Minibinder variants against a CID domain-containing protein

The target was a CID domain-containing protein from Microgastrinae.

Target sequence: MKLFCHFSEDKLREKLVSLVQMRASTASVEELYKFIVHHKQKTKLIIDTWASELYKAKPYHKLYFMVLANKIIQEAEKSAPELVLAYKKCLLMVFFHLKNSREDDYLRNGITVILKNWSELGICSDLVEAAKVVFNDLHISGH

Starting binder sequence: MNEEEKEEVREAAKEVGELEKKLRYHMENFDVDPEKFLEEFEKALEVIEKYNPEQKEEIERLKKVVRRLRAE

The predicted pose of the binder on its target:
């Protein structure tokens, strides 16, 4: 109980660091997922902190953050619908950021798997279409 | 290229650069504002389409998605 009663930005950062250290193992993702859903009233702070750490991470570590987002999208609709909606709204911005690291094979392949899974599940179809354009196919030449 | 076309290229480069700066600011300052990002991204897509007509179909589909996300 006390493990889930204390929330702070620092505590969330510690758990995100642990997620990276554990290479987004199933157990590490599940533990952080439960912590986040338990504190869903702090959605803005959760997304801000998660995005900040994603931005700072090395390209292949960024995939671990997307694994967590994927779990939230797929599993938290009933328990934390506002959190799920907030993640859906921010993910296009995140995919736009991730395109700068698309040469990293691990990240690119992992994102491709996530988008394929969403497509097969029939979820986030508009986001999947947009992410494919932004991450894989769009060439911006406003140079 | 005439002067009007040169100015459009300069404006597109500026808008893309400003979008990258805004994204970096939001993520670094713990102030993720997806509604504002979507507004700015739609504006950038209009410019990208103008300078990349070969991508028009893809860009128009992306603009429709952005508009739908903004309406949610």
């Amino acid at each position: 109980m006390k493990l889930f009663c204390h929330f702070s930005e620092d505590k969330l950062r510690e758990k995100l660091v642990s997620l990276v250290q554990m290479r987004a193992s199933t157990a590490s993702v599940e533990e952080l997922y439960k912590f986040i859903v338990h504190h869903k009233q702090k959605t803005k702070l959760i997304i801000d902190t998660w995005a900040s750490e994603l931005y700072k991470a090395k390209p292949y570590h960024k995939l671990y953050f997307m694994v967590l987002a994927n779990k939230i999208i797929q599993e938290a609709e009933k328990s934390a619908p506002e959190l799920v909606l907030a993640y859906k709204k921010c993910l296009l911005m995140v995919f736009f950021h991730l395109k700068n690291s698309r040469e990293d094979d691990y990240l690119r392949n992992g994102i491709t798997v996530i988008l394929k899974n969403w497509s097969e599940l029939g979820i986030c179809s508009d986001l999947v279409e947009a992410a494919k354009v932004v991450f894989n196919d769009l060439h911006i030449s406003g140079h | 290229m005439n002067e009007e076309e040169k100015e459009e290229v300069r404006e597109a480069a500026k808008e893309v650069g400003e979008l990258e700066k805004k994204l970096r600011y939001h993520m670094e300052n713990f102030d993720v504002d997806p509604e504002k990002f979507l507004e700015e991204f739609e504006k950038a897509l209009e410019v990208i389409e103008k300078y990349n007509p070969e991508q028009k179909e893809e860009i128009e589909r992306l603009k429709k998605v952005v508009r739908r996300l903004r309406a949610e």

All structures and binding outcomes here came from computed models, not from measurements.

The first variant was Glu40Leu, in the binder's second helix, where the glutamate had no steady contact with the target. Computed binding stayed about level, and the starting design was retained. Leucine made no lasting contact either, so exchanging a charge for a hydrophobic group probably mattered little this far from the target.

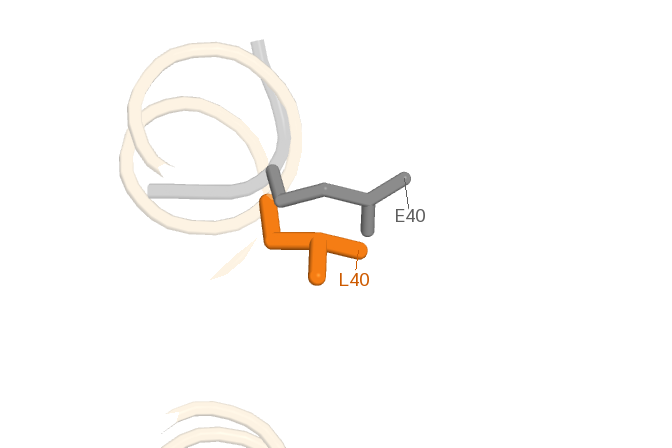
Glu40Leu, with the old side chain in gray and the new one in orange; target residues, blue in the close-ups, are too distant to appear here. These views use one predicted model apiece and draw its polar contacts as dashes; only those that persist from model to model count as bonds in the text.

Phe37Ile, in the same helix, replaced a ring that lay against the target's Met93 and Phe96. Computed binding went up, making this the best design so far. Isoleucine kept the Met93 contact and gave up Phe96. A smaller hydrophobic side chain may have let the neighboring helices sit together more comfortably.

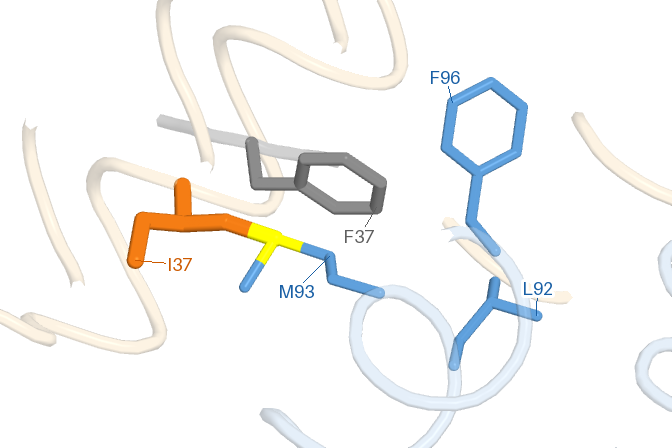
Phe37Ile with target residues Leu92, Met93 and Phe96.

One turn along, Phe41Tyr added a hydroxyl to a binder ring nestled among the target's Leu92, Met93 and Phe96. Computed binding went down sharply, and Phe41 stayed. The variant could not be placed reliably on the target. A hydroxyl needs room and a hydrogen-bond partner, and this nonpolar patch probably offered neither.

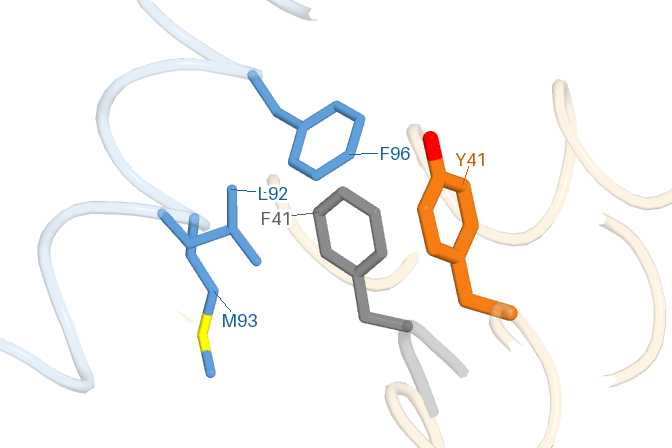
Phe41Tyr beside Leu92, Met93 and Phe96 of the target.

Glu20Arg reversed a charge in the binder's first helix, where the glutamate rested on the target's Phe96 and formed a salt bridge with its Lys99. The result was a steep fall in computed binding, so Glu20 was kept. No dependable bound arrangement emerged. Arginine would have turned an attraction to Lys99 into a repulsion, a likely cause of the loss.

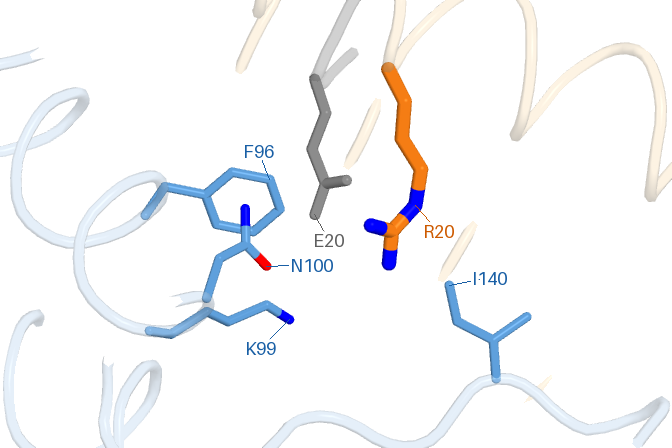
Glu20Arg with the target's Phe96, Lys99, Asn100 and Ile140.

Also in the first helix, Arg24Trp replaced a side chain that leaned on the target's Tyr55. Computed binding went down, and the variant was set aside. Tryptophan reached the target's Ala51, Leu54, Tyr55 and His97, but the binder's Leu19, Met27 and Phe30 lost contact with target residues Phe96, Tyr55 and Arg13, respectively. Despite some new contacts elsewhere, the bulky ring seemed to have made room for itself at its neighbors' expense.

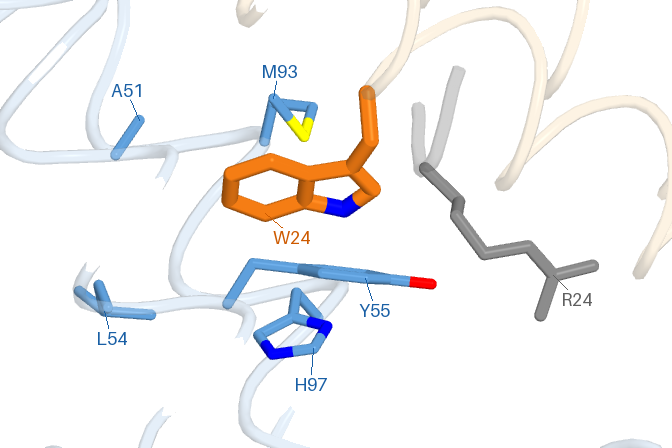
Arg24Trp among target residues Ala51, Leu54, Tyr55, Met93 and His97.

Leu69Val shortened a residue in the binder's third helix that touched the target's Leu92 and made a backbone hydrogen bond to its Lys89. Computed binding dropped a long way, leaving Leu69 in place. The model of the complex became uncertain. Valine may have been too short to reach Leu92, and its branching next to the backbone also suits a helix less well.

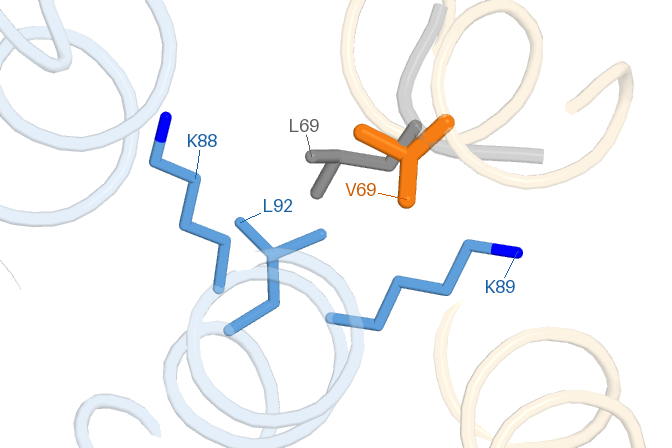
Leu69Val near the target's Lys88, Lys89 and Leu92.

Ala13Asp put a charge in the binder's first helix, where alanine only grazed the target's Ile140. This sent computed binding down, and alanine was retained. The variant had no trustworthy position on the target. A carboxylate beside a hydrophobic residue could have lost favorable contact with water while gaining no partner.

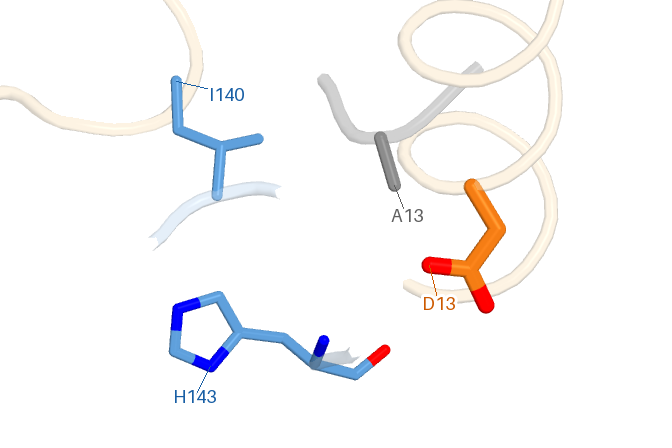
Ala13Asp, overlaid on the earlier design's pose, with target residues Ile140 and His143.

In the loop after the binder's first helix, Asp31Ser replaced an aspartate that formed a salt bridge with the target's Lys44. Computed binding went down, so Asp31 remained. Serine only brushed the target's Lys44 and Asp48. The binder's Val32 gained a backbone hydrogen bond to Lys44 but lost contact with the target's Ile47. That neutral bond apparently did not make up for the missing charge pair.

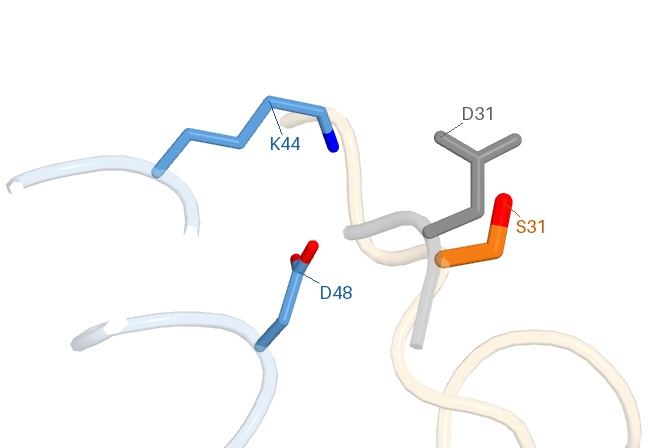
Asp31Ser with the target's Lys44 and Asp48.

Pro34Val changed the start of the binder's second helix, where proline sat against the target's Lys89. Computed binding rose, and the design carrying Pro34Val/Phe37Ile became the best so far. Valine touched both Lys89 and Cys90 of the target. A closer hydrophobic fit or a less constrained backbone may have helped, even though the binder's Asp31 now lay near the like-charged target residue Asp48.

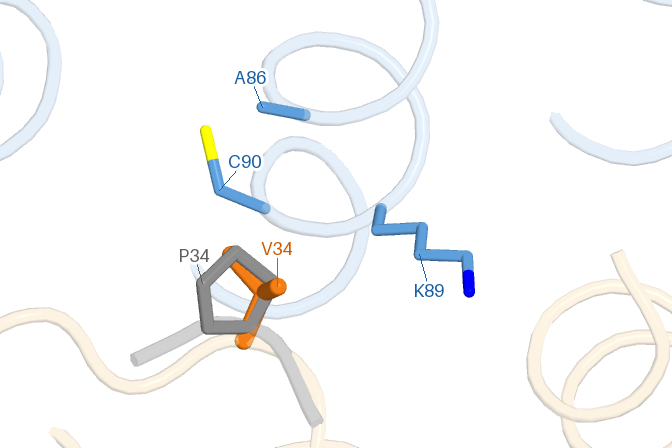
Pro34Val beside target residues Ala86, Lys89 and Cys90.

Phe41Tyr was then tried with Val34 present, the binder's phenylalanine still meeting the target's Leu92, Met93 and Phe96. Computed binding again went down heavily, and the replacement was dropped. As before, no reliable complex was obtained. Seeing this in both backgrounds strengthened the inference that the site had no place for a hydroxyl.

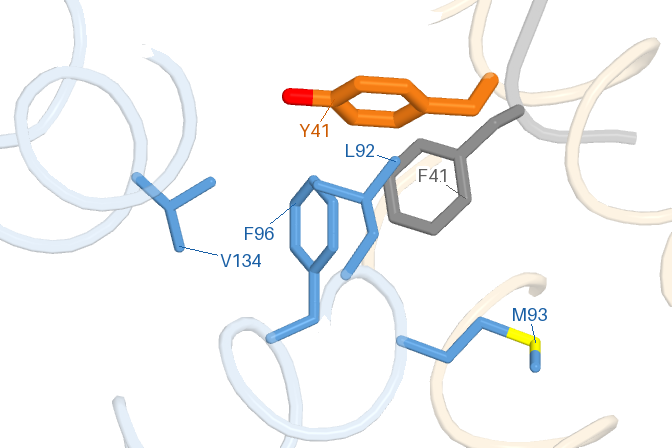
Phe41Tyr with the target's Leu92, Met93, Phe96 and Val134.

Arg70Asp reversed a charge near the end of the binder's third helix, where arginine made only glancing contact with the target's Lys89. A large drop in computed binding followed, and Arg70 was kept. The variant's placement was uncertain, and so faint an original contact did not explain the loss. Aspartate is unfavorable near a helix's C-terminal end, so the cause may have lain within the binder.

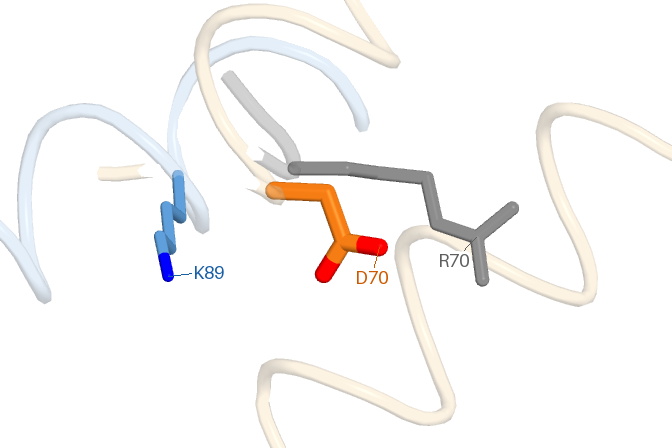
Arg70Asp and the target's Lys89.

Earlier in that helix, Glu58Ser shortened a side chain lying alongside the target's Asp137. Computed binding went down by a wide margin, so the glutamate stayed. Serine kept the contact and even hydrogen-bonded to Asp137. However, the binder's Gln55 lost its hydrogen bond to the Asp137 backbone, and its Glu20 lost the salt bridge with the target's Lys99. The new local bond may have come with a shift that cost more across the interface.

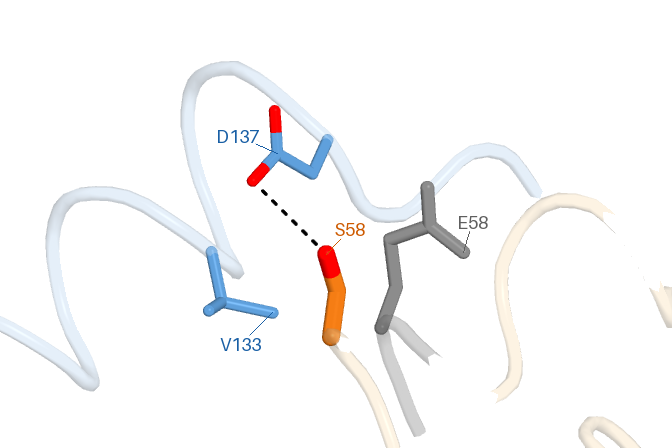
Glu58Ser with target residues Val133 and Asp137.

Ile37Phe restored the binder's original ring, now alongside Val34, at a position where isoleucine touched the target's Met93. Computed binding fell steeply, and Ile37 was retained. Phenylalanine regained the target's Phe96, but the binder's Leu23 lost contact with that residue, and its Asp31 lost the salt bridge to the target's Lys44. Together with the earlier Phe37Ile result, this suggested that the ring crowded the interface.

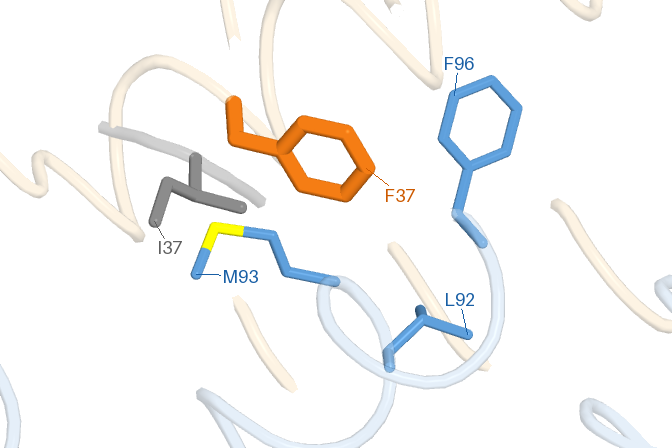
Ile37Phe against the target's Leu92, Met93 and Phe96.

Phe30Gly removed a side chain from the binder's first loop that had spread across the target's Glu9, Arg13, Leu45, Asp48 and Thr49. Computed binding went up greatly, and Phe30Gly/Pro34Val/Phe37Ile became the best design so far. Glycine came only into light contact with the target's Asp48 and Ser52, so added contact did not account for the gain. The ring may have been a poor match for that largely polar surface, or glycine may have allowed the loop an easier turn.

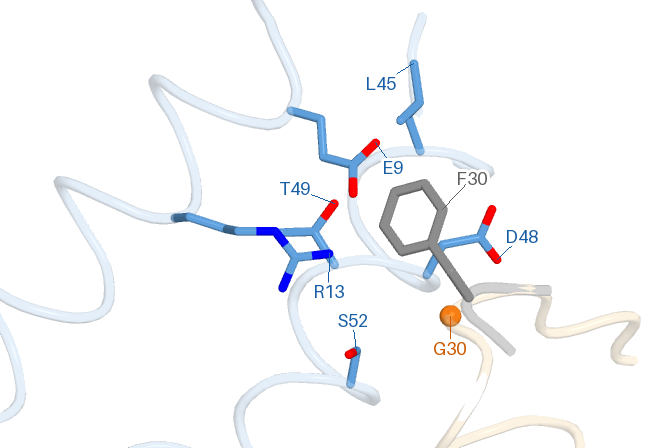
Phe30Gly with target residues Glu9, Arg13, Leu45, Asp48, Thr49 and Ser52.

Glu35Asn, in the binder's second helix, replaced a glutamate that formed a salt bridge with the target's Lys89. There was no appreciable change in computed binding, and Glu35 was left as it was. Asparagine hydrogen-bonded to the same lysine, suggesting that a neutral polar partner served about as well as a charged one here.

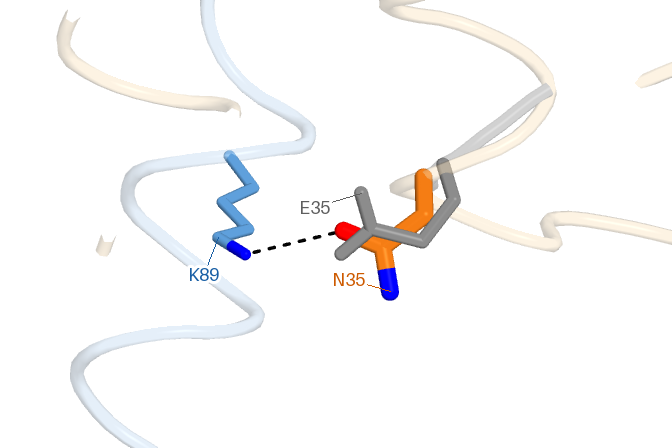
Glu35Asn beside the target's Lys89.

Val32Leu lengthened a binder loop residue that touched the target's Ile47 and Met93 and made a backbone hydrogen bond to its Asp48. Computed binding went down, and valine was kept. Leucine held on to Ile47 and Asp48, reached the target's Ala51 and added a backbone hydrogen bond to its Lys44, but lost Met93. The more compact valine probably fitted better between the target helices bearing Ile47 and Met93.

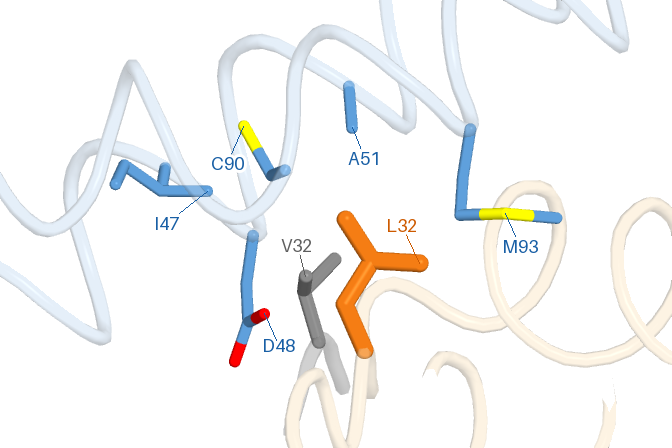
Val32Leu among the target's Ile47, Asp48, Ala51, Cys90 and Met93.

The best design overall carried Phe30Gly/Pro34Val/Phe37Ile. Its computed binding was far above that of the starting design, and its interface was predicted with confidence.

Final binder sequence: MNEEEKEEVREAAKEVGELEKKLRYHMENGDVDVEKILEEFEKALEVIEKYNPEQKEEIERLKKVVRRLRAE

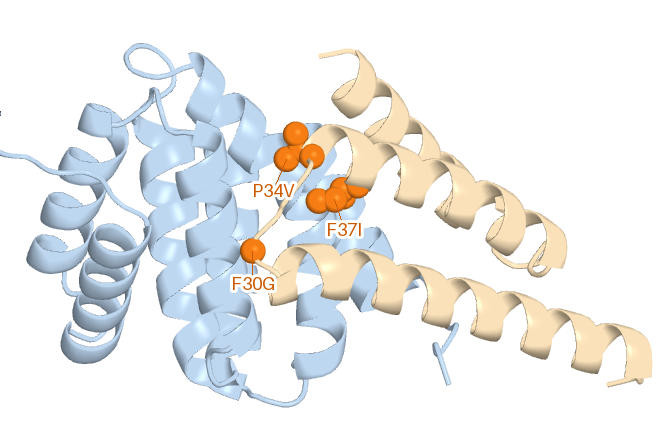
The final complex, with the target in pale blue, the binder in pale orange and the side chains that differ from the start as orange spheres.

Overall, the predictions favored a closely fitted hydrophobic center over the target's Leu92, Met93 and Phe96. On the binder, that meant phenylalanine rather than tyrosine at 41, isoleucine rather than phenylalanine at 37, and valine at 32, with another valine at 34 and leucine at 69 beside the target's Lys89. The binder's Val16, Leu19, Leu23 and Met27 also met this patch, while its Leu62 and Val65 covered the target helix around Ala130, although none of these was varied.

Around that center, the models favored acidic binder residues at 20 and 31, facing the target's Lys99 and Lys44, and either glutamate or asparagine at 35, facing its Lys89. They preferred glycine at binder position 30, along with the original Ala13, Arg24, Glu58 and Arg70. They disfavored large rings at 24, 30 and 37, aspartate at 13 and 70, a positive charge at 20, and shorter side chains at 58 and 69. Extra contacts at one position were repeatedly accompanied by lower computed binding when established contacts were lost.